# Side-chain replacements in a minibinder against an anti-sigma factor antagonist

Target, an anti-sigma factor antagonist from Gammaproteobacteria (possibly one domain of the protein): MAGTETLNLPNRFDYSHHRKFDESYASLLSDETCKEIILDFSRVEYIDSAAIGMIVLLQKKCTNLQKIAKIKGAYGATVDILDMAHMQKLFEFI

Starting minibinder, 65 residues: SYVDKIIKMLEELLEKLPDNKLLKKSYEFVKRIKENEGEPRSPKQEERLKQVEIYVKGLREYLKQ

In silico complex, binder last:
Amino acid sequence: MAGTETLNLPNRFDYSHHRKFDESYASLLSDETCKEIILDFSRVEYIDSAAIGMIVLLQKKCTNLQKIAKIKGAYGATVDILDMAHMQKLFEFI
Amino acid sequence: SYVDKIIKMLEELLEKLPDNKLLKKSYEFVKRIKENEGEPRSPKQEERLKQVEIYVKGLREYLKQ
């Protein structure tokens, strides 16, 4: 779909992934044709609170650039953590 | 102190987001760290404290206009 890009998150999505995560979306934020970024959690088995801070910051950057951020594929304990952090208020879950 | 700064950020965030369960759990953890600061922190406590710091800084930045 034109204007939509998907970022496939790793099995362990925590602060150690910070640099790779920032690099993966940096060009998308500067790309004016990219209107929507999807965070794909289908491979994620572990997430910590630091990673929540990382995706919250991405959401702010998307909002500032009038782009939409979405979450898909979360399961198991990851859903619980995202729910506890009220990520459904910031992201559309697809 | 480092722990005091994190507590202050958590308190400010909880005023804005009082129903955020992850913030509440993070606050309870850091308060326990503060209450026991006469004891050395374990590596797991240090790791979780760092995770909380990153979380609250990200959320604080998000709420800035």

The site was a mostly helical surface of the target, with hydrophobic residues such as I52, V56, L57 and M84 alongside the charged D48 and K60. The binder's third helix lay across it, from binder Q51 at target D48 to binder E61, Y62 and K64 at target K60. Binder K21 and L22, in helix 2, met the target around M84, and binder D19, in the preceding loop, made a backbone hydrogen bond to target H86.

All structures and effects described here were computed by a predictive model, and none was measured. Replacements always refer to the binder, and each design was built on and compared with the parent, meaning the best design up to that point.

## 1. Q51Y

Q51Y was predicted to diminish binding sharply. In helix 3 of the parent, the glutamine hydrogen-bonded to target D48 and rested against D48 and A50, while its backbone bonded to target S49. The tyrosine variant could not be placed reliably, so its contacts are unknown. A rigid ring may be too bulky where the binder backbone runs so close to the target.

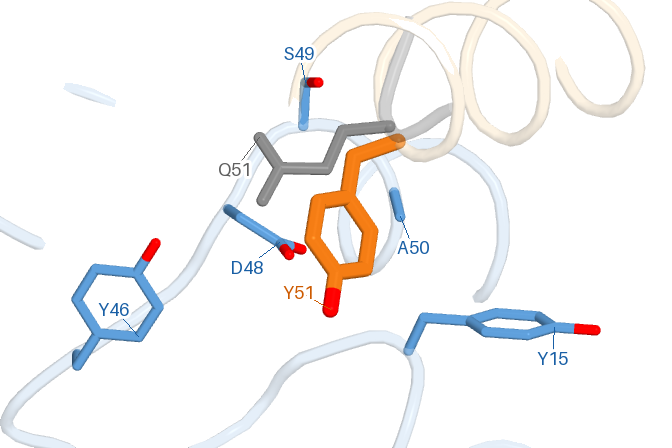
Q51Y overlaid on the parent's pose near target D48, S49 and A50, with the old side chain gray, the new one orange and target residues blue. The close-ups each come from a single predicted structure, whose polar contacts are dashed; the text follows the consensus of the predictions, so the two can differ.

## 2. L22V

With L22V, the modelled interaction got much weaker. The leucine in helix 2 had fitted against target I52, M84 and A85 and shared a backbone hydrogen bond with M84. No trustworthy complex emerged with valine. It is also hydrophobic, but shorter and branched next to the backbone, so it probably filled this patch less well.

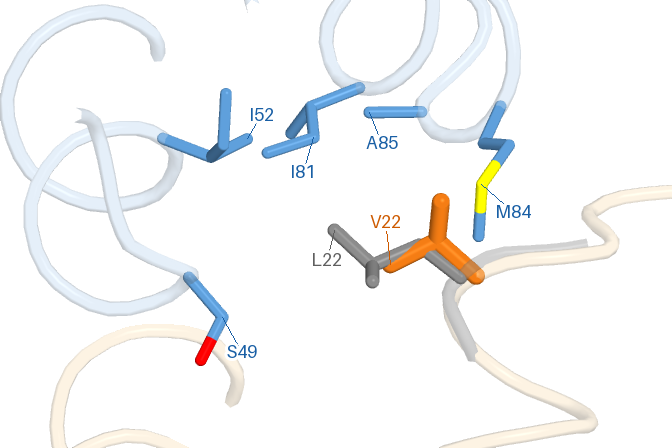
L22V overlaid on the parent's pose, with target I52, I81, M84 and A85.

## 3. K21R + Y55Q

K21R + Y55Q was predicted to bind worse. Binder K21 had touched target M84 and bonded to it backbone to backbone, while binder Y55, in helix 3, covered target S49 and I52. Arginine kept the positive charge, whereas glutamine gave up an aromatic surface. The variant's placement was uncertain, and the loss could not be assigned to either replacement.

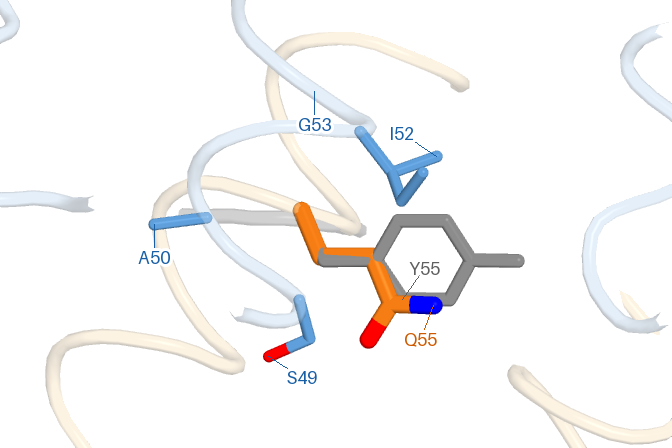
Y55Q beside target S49, A50, I52 and G53.

## 4. L22Y

The replacement L22Y was predicted to be highly damaging. It put a large ring with a polar tip where leucine had met target I52, M84 and A85, and no dependable pose resulted. Since the smaller valine had also lost ground, this patch seemed to select for shape as well as hydrophobicity.

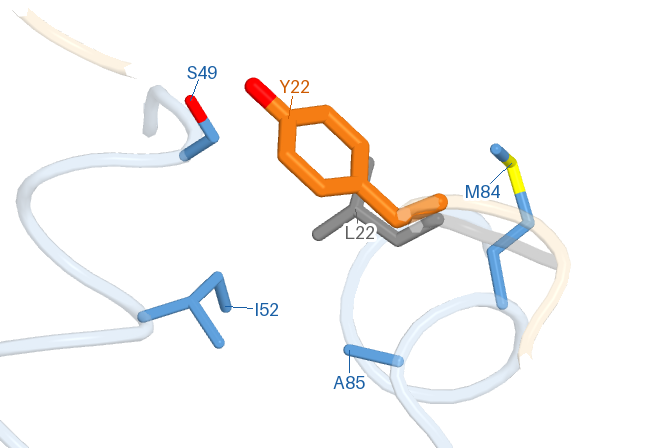
L22Y superimposed on the parent's pose, with target S49, I52, M84 and A85.

## 5. E61D

E61D was predicted to be strongly deleterious. The glutamate, late in helix 3, had leaned on target L57 and made a backbone hydrogen bond to target K60. Aspartate has the same charge but one less methylene, so it may have fallen short of target L57. The modelled complex was too uncertain to confirm that.

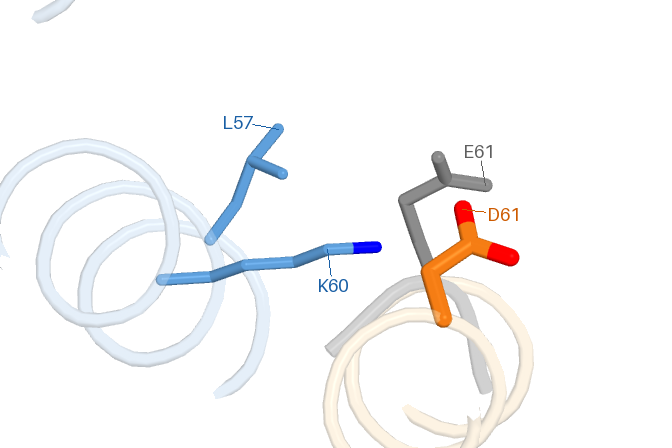
E61D with target L57 and K60.

## 6. L59R

The design carrying L59R was predicted to bind far worse. Binder L59 only grazed target V56, and the arginine variant had no reliable placement, so the contacts did not explain the drop. Possibly the leucine supported the binder's own fold, or a charge was poorly suited to its nonpolar surroundings.

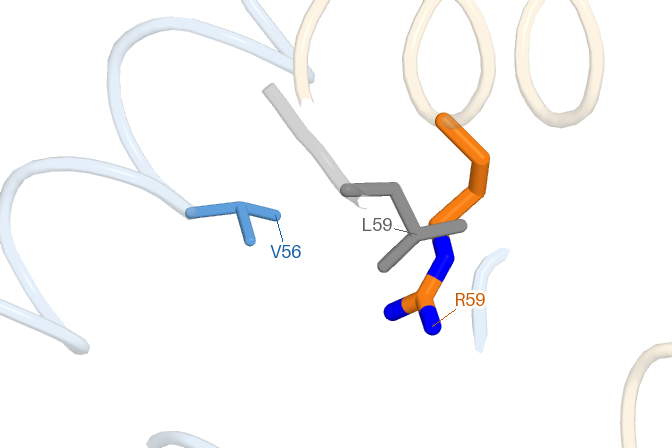
L59R next to target V56.

## 7. Q51A + I54Y

Q51A + I54Y was predicted to boost binding greatly, and this design became the parent. Alanine gave up the hydrogen bond to target D48 but stayed against D48 and A50 and kept the backbone bond to target S49. One helical turn along, isoleucine had reached only target Y15 and A50, whereas tyrosine also spread over target H18, G53 and M54.

The broader coverage is an appealing explanation, since a flat ring can lie over a glycine and pairs well with aromatic and methionine side chains. However, the two replacements arrived together, so their shares of the gain are unknown.

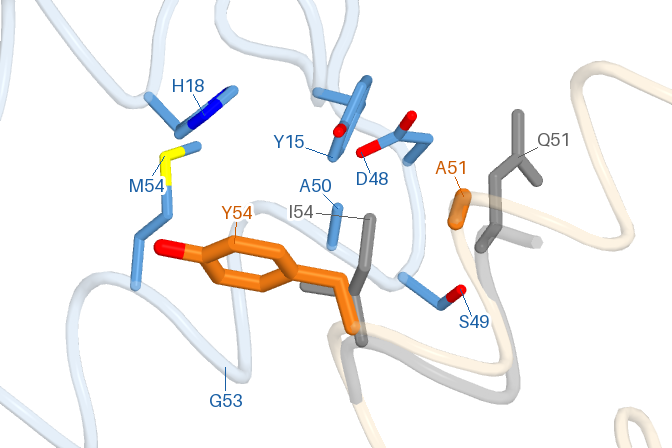
Q51A + I54Y among target Y15, H18, D48, S49, A50, G53 and M54.

## 8. Y55E + E61L

Against the new parent, Y55E + E61L made the modelled interaction much weaker. Glutamate at binder position 55 hydrogen-bonded to target S49 but no longer touched I52. Leucine at binder position 61 kept the backbone bond to target K60, yet lost the parent's salt bridge to that lysine and the contact with target L57. Binder A51 also lost its backbone bond to target S49. Either replacement could have been costly, and new contacts elsewhere with target A85 and V56 did not compensate.

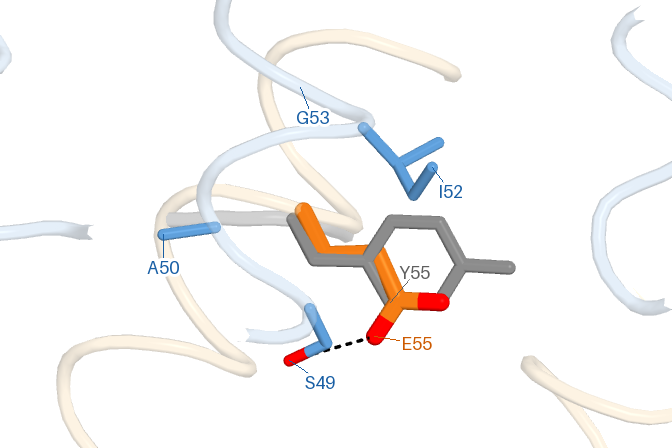
Y55E facing target S49, A50, I52 and G53.

## 9. A51E + Y55F

A51E + Y55F was predicted to be very damaging. The new glutamate sat close to the negative charge of target D48 and lost contact with target A50. Phenylalanine preserved the ring's contacts with target S49 and I52. Nearby, binder Y54 gained a hydrogen bond to target H18 but came off G53. Charge repulsion is the more obvious suspect, although a cost from removing the tyrosine hydroxyl could not be excluded.

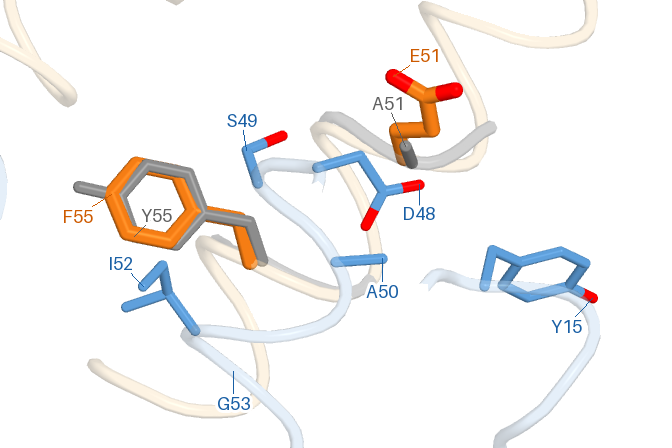
A51E + Y55F with target D48, S49, A50 and I52.

## 10. L22V

L22V, this time on the parent carrying A51 and Y54, was predicted to diminish binding. Valine still touched target I52, M84 and A85, but it lost the leucine's contact with target S49 and the backbone hydrogen bond with M84. Binder E47 also came near the like-charged target D14. The result supported the idea that leucine's reach helped seat helix 2.

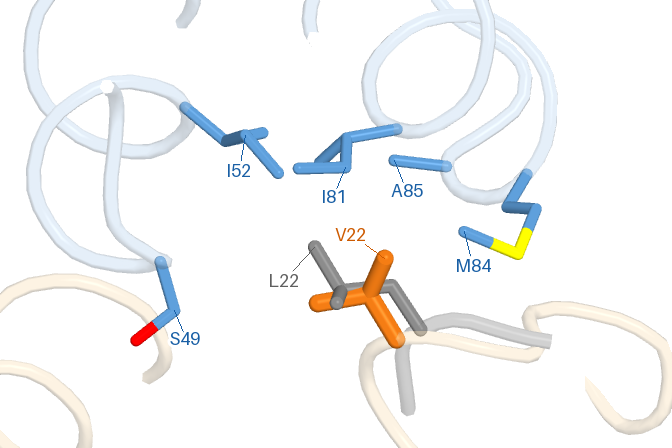
L22V with target S49, I52, M84 and A85.

## 11. Y55Q

On its own, Y55Q was predicted to be deleterious. Glutamine formed a hydrogen bond to target S49 and lost contact with I52, just as glutamate had. Added contacts from binder L22 to target I81 and from binder L59 to target V56 did not make up the difference. Covering the hydrophobic isoleucine appeared to be worth more than bonding to the serine, whose hydroxyl can also be satisfied by water.

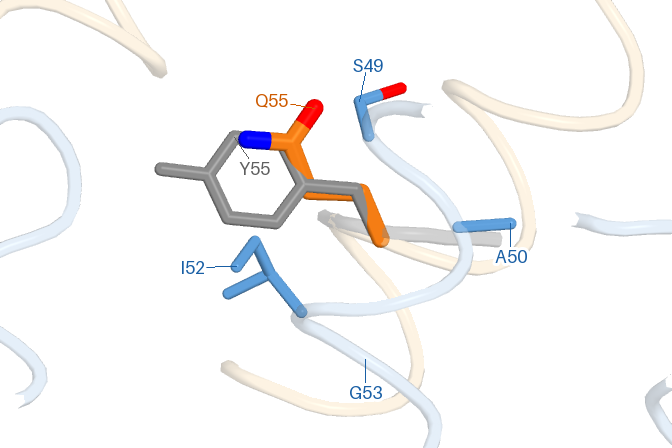
Y55Q shown against target S49, A50, I52 and G53.

## 12. Y54N

The Y54N design was predicted to bind much worse. A short polar amide replaced the ring that had spanned target Y15, H18, A50, G53 and M54, and the binder no longer had a well-defined position on the target. This suggested that the parent depended heavily on the ring, though it did not reveal what Q51A had contributed.

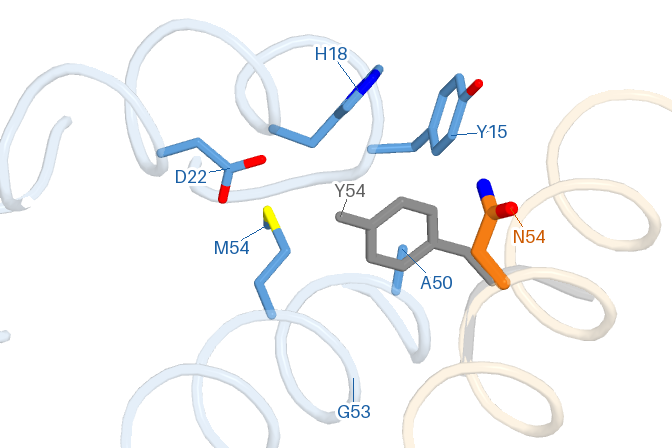
Y54N overlaid on the parent's pose, with target Y15, H18, A50, G53 and M54.

## 13. L22M

L22M was predicted to diminish binding substantially. Methionine retained the contacts with target M84 and A85 and its own backbone bond to M84, but it let go of target S49 and I52. The neighbouring binder K21 lost its backbone bond to target M84 as well. A flexible, unbranched chain apparently could not span the patch as leucine's forked end did.

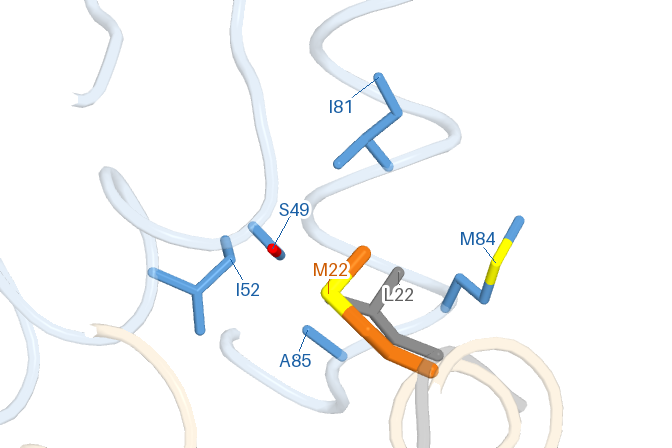
L22M beside target S49, I52, M84 and A85.

## 14. A51T + L59I

The modelled interaction got far weaker with A51T + L59I. Threonine remained against target D48 and A50 but lost the backbone bond to S49, and binder Y54 slipped off target G53. The isoleucine made fuller contact with target V56 than leucine had. Both new residues are branched at the beta carbon, which suits a helix less well, so either might have disturbed the seating of helix 3.

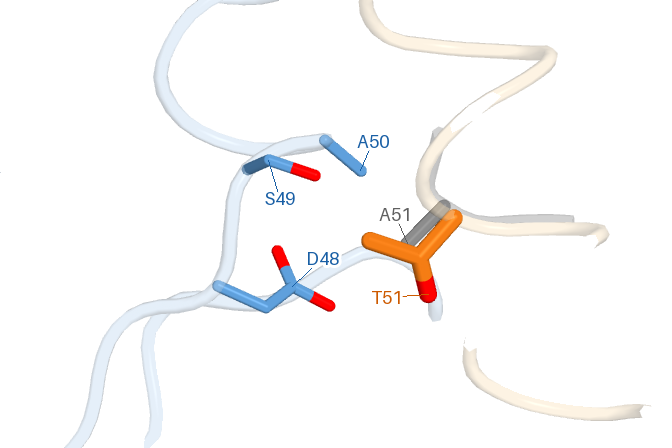
A51T with target D48, S49 and A50.

## 15. Y62L

Y62L was predicted to bind worse. Near the end of helix 3, tyrosine had lain against target V56, K60 and L90. Leucine kept the two hydrophobic partners but lost target K60, and the backbone bond from binder K64 to that lysine disappeared too. The ring probably offered the lysine's long aliphatic stem a surface that leucine could not.

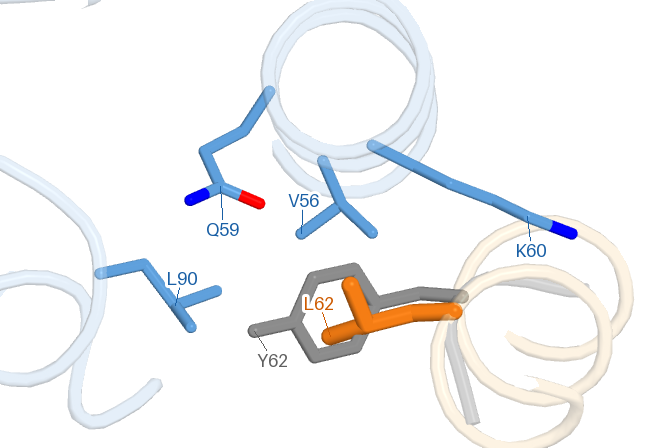
Y62L among target V56, Q59, K60 and L90.

## 16. E47M + Y62H

E47M + Y62H was predicted to be strongly deleterious. Binder E47, in helix 3, had no consistent partner in the parent, whereas methionine reached target Y15. Histidine kept the contacts with target V56, K60 and L90 and added a hydrogen bond to target Q59. These contacts did not account for the loss. The smaller, more polar ring may have suited its hydrophobic neighbours less well, but neither replacement was tested alone.

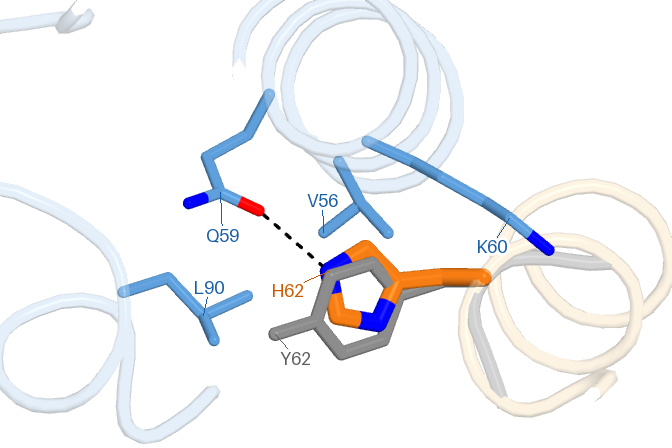
Y62H with target V56, Q59, K60 and L90.

## 17. G58A

G58A was predicted to be beneficial and was carried forward into the parent. Glycine in helix 3 had only brushed target G53 and V56, while alanine settled against target G53 and L57. Binder N20 also gained contact with target H86, and binder L59 with target V56. The methyl group plausibly filled a small gap opposite the target's glycine, and alanine's greater preference for helices may have helped too.

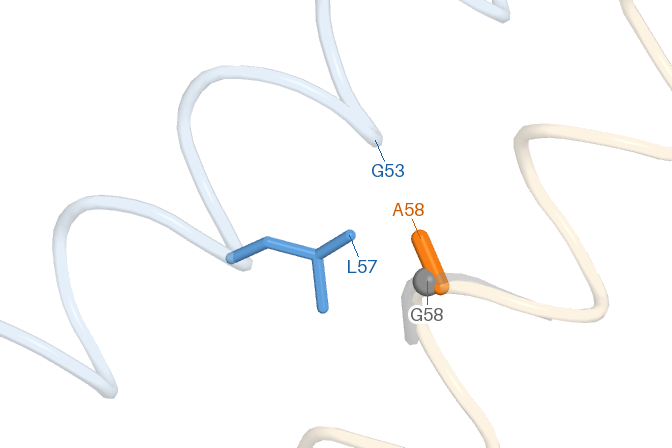
G58A opposite target G53 and L57.

## 18. A58F + E61D

Compared with that parent, A58F + E61D was predicted to bind far worse. Phenylalanine touched target G53 and L57 and extended to M54, but binder Y54 lost target H18, G53 and M54, as though the two rings competed for the same space. Aspartate kept only the backbone bond to target K60, without the salt bridge or the contact with target L57. Since E61D alone had been predicted to harm the starting design, the loss could not be pinned on phenylalanine.

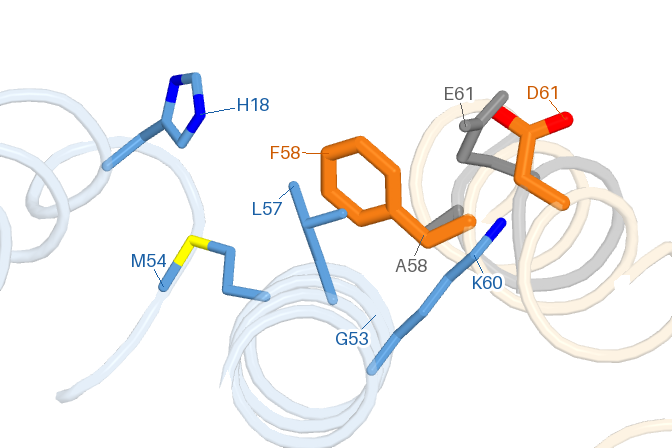
A58F + E61D with target H18, G53, M54, L57 and K60.

## The resulting binder

The best design overall was design 17, which carried Q51A + I54Y + G58A. It was predicted to bind far better than the starting minibinder, and its interface was modelled with confidence.

Final sequence: SYVDKIIKMLEELLEKLPDNKLLKKSYEFVKRIKENEGEPRSPKQEERLKAVEYYVKALREYLKQ

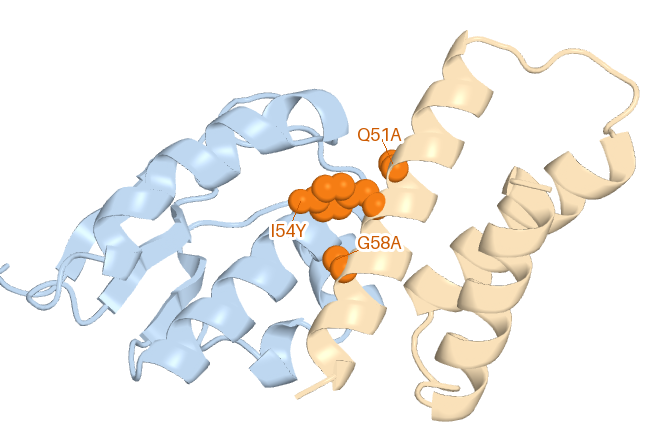
The whole final complex, with the target pale blue, the binder pale orange and the side chains that differ from the start as orange spheres.

## What this target wants from a binder

The predictions favored a helix that combined small side chains at the points of closest approach with aromatic rings over the broader surfaces. Binder A51 sat against target D48 and A50, and binder A58 against target G53 and L57. Binder Y54 covered the patch around target Y15, H18 and M54, binder Y55 covered target S49 and I52, and binder Y62 met target V56, K60 and L90. Glutamate was preferred at binder position 61, where it had the length to touch target L57 and the charge to pair with target K60.

On helix 2, the predictions favored leucine at binder position 22 over valine, methionine and tyrosine. It fitted against target S49, I52, M84 and A85, next to the backbone hydrogen bonds from binder D19 and K21 to target H86 and M84.

The modelled results argued against exchanging the interface tyrosines for smaller side chains, even when a hydrogen bond was gained, and against shortening binder E61, putting tyrosine at binder position 51 or putting arginine at binder position 59. An acidic or beta-branched residue facing target D48 and a large ring at binder position 58 also looked unfavorable, although that evidence came only from paired replacements.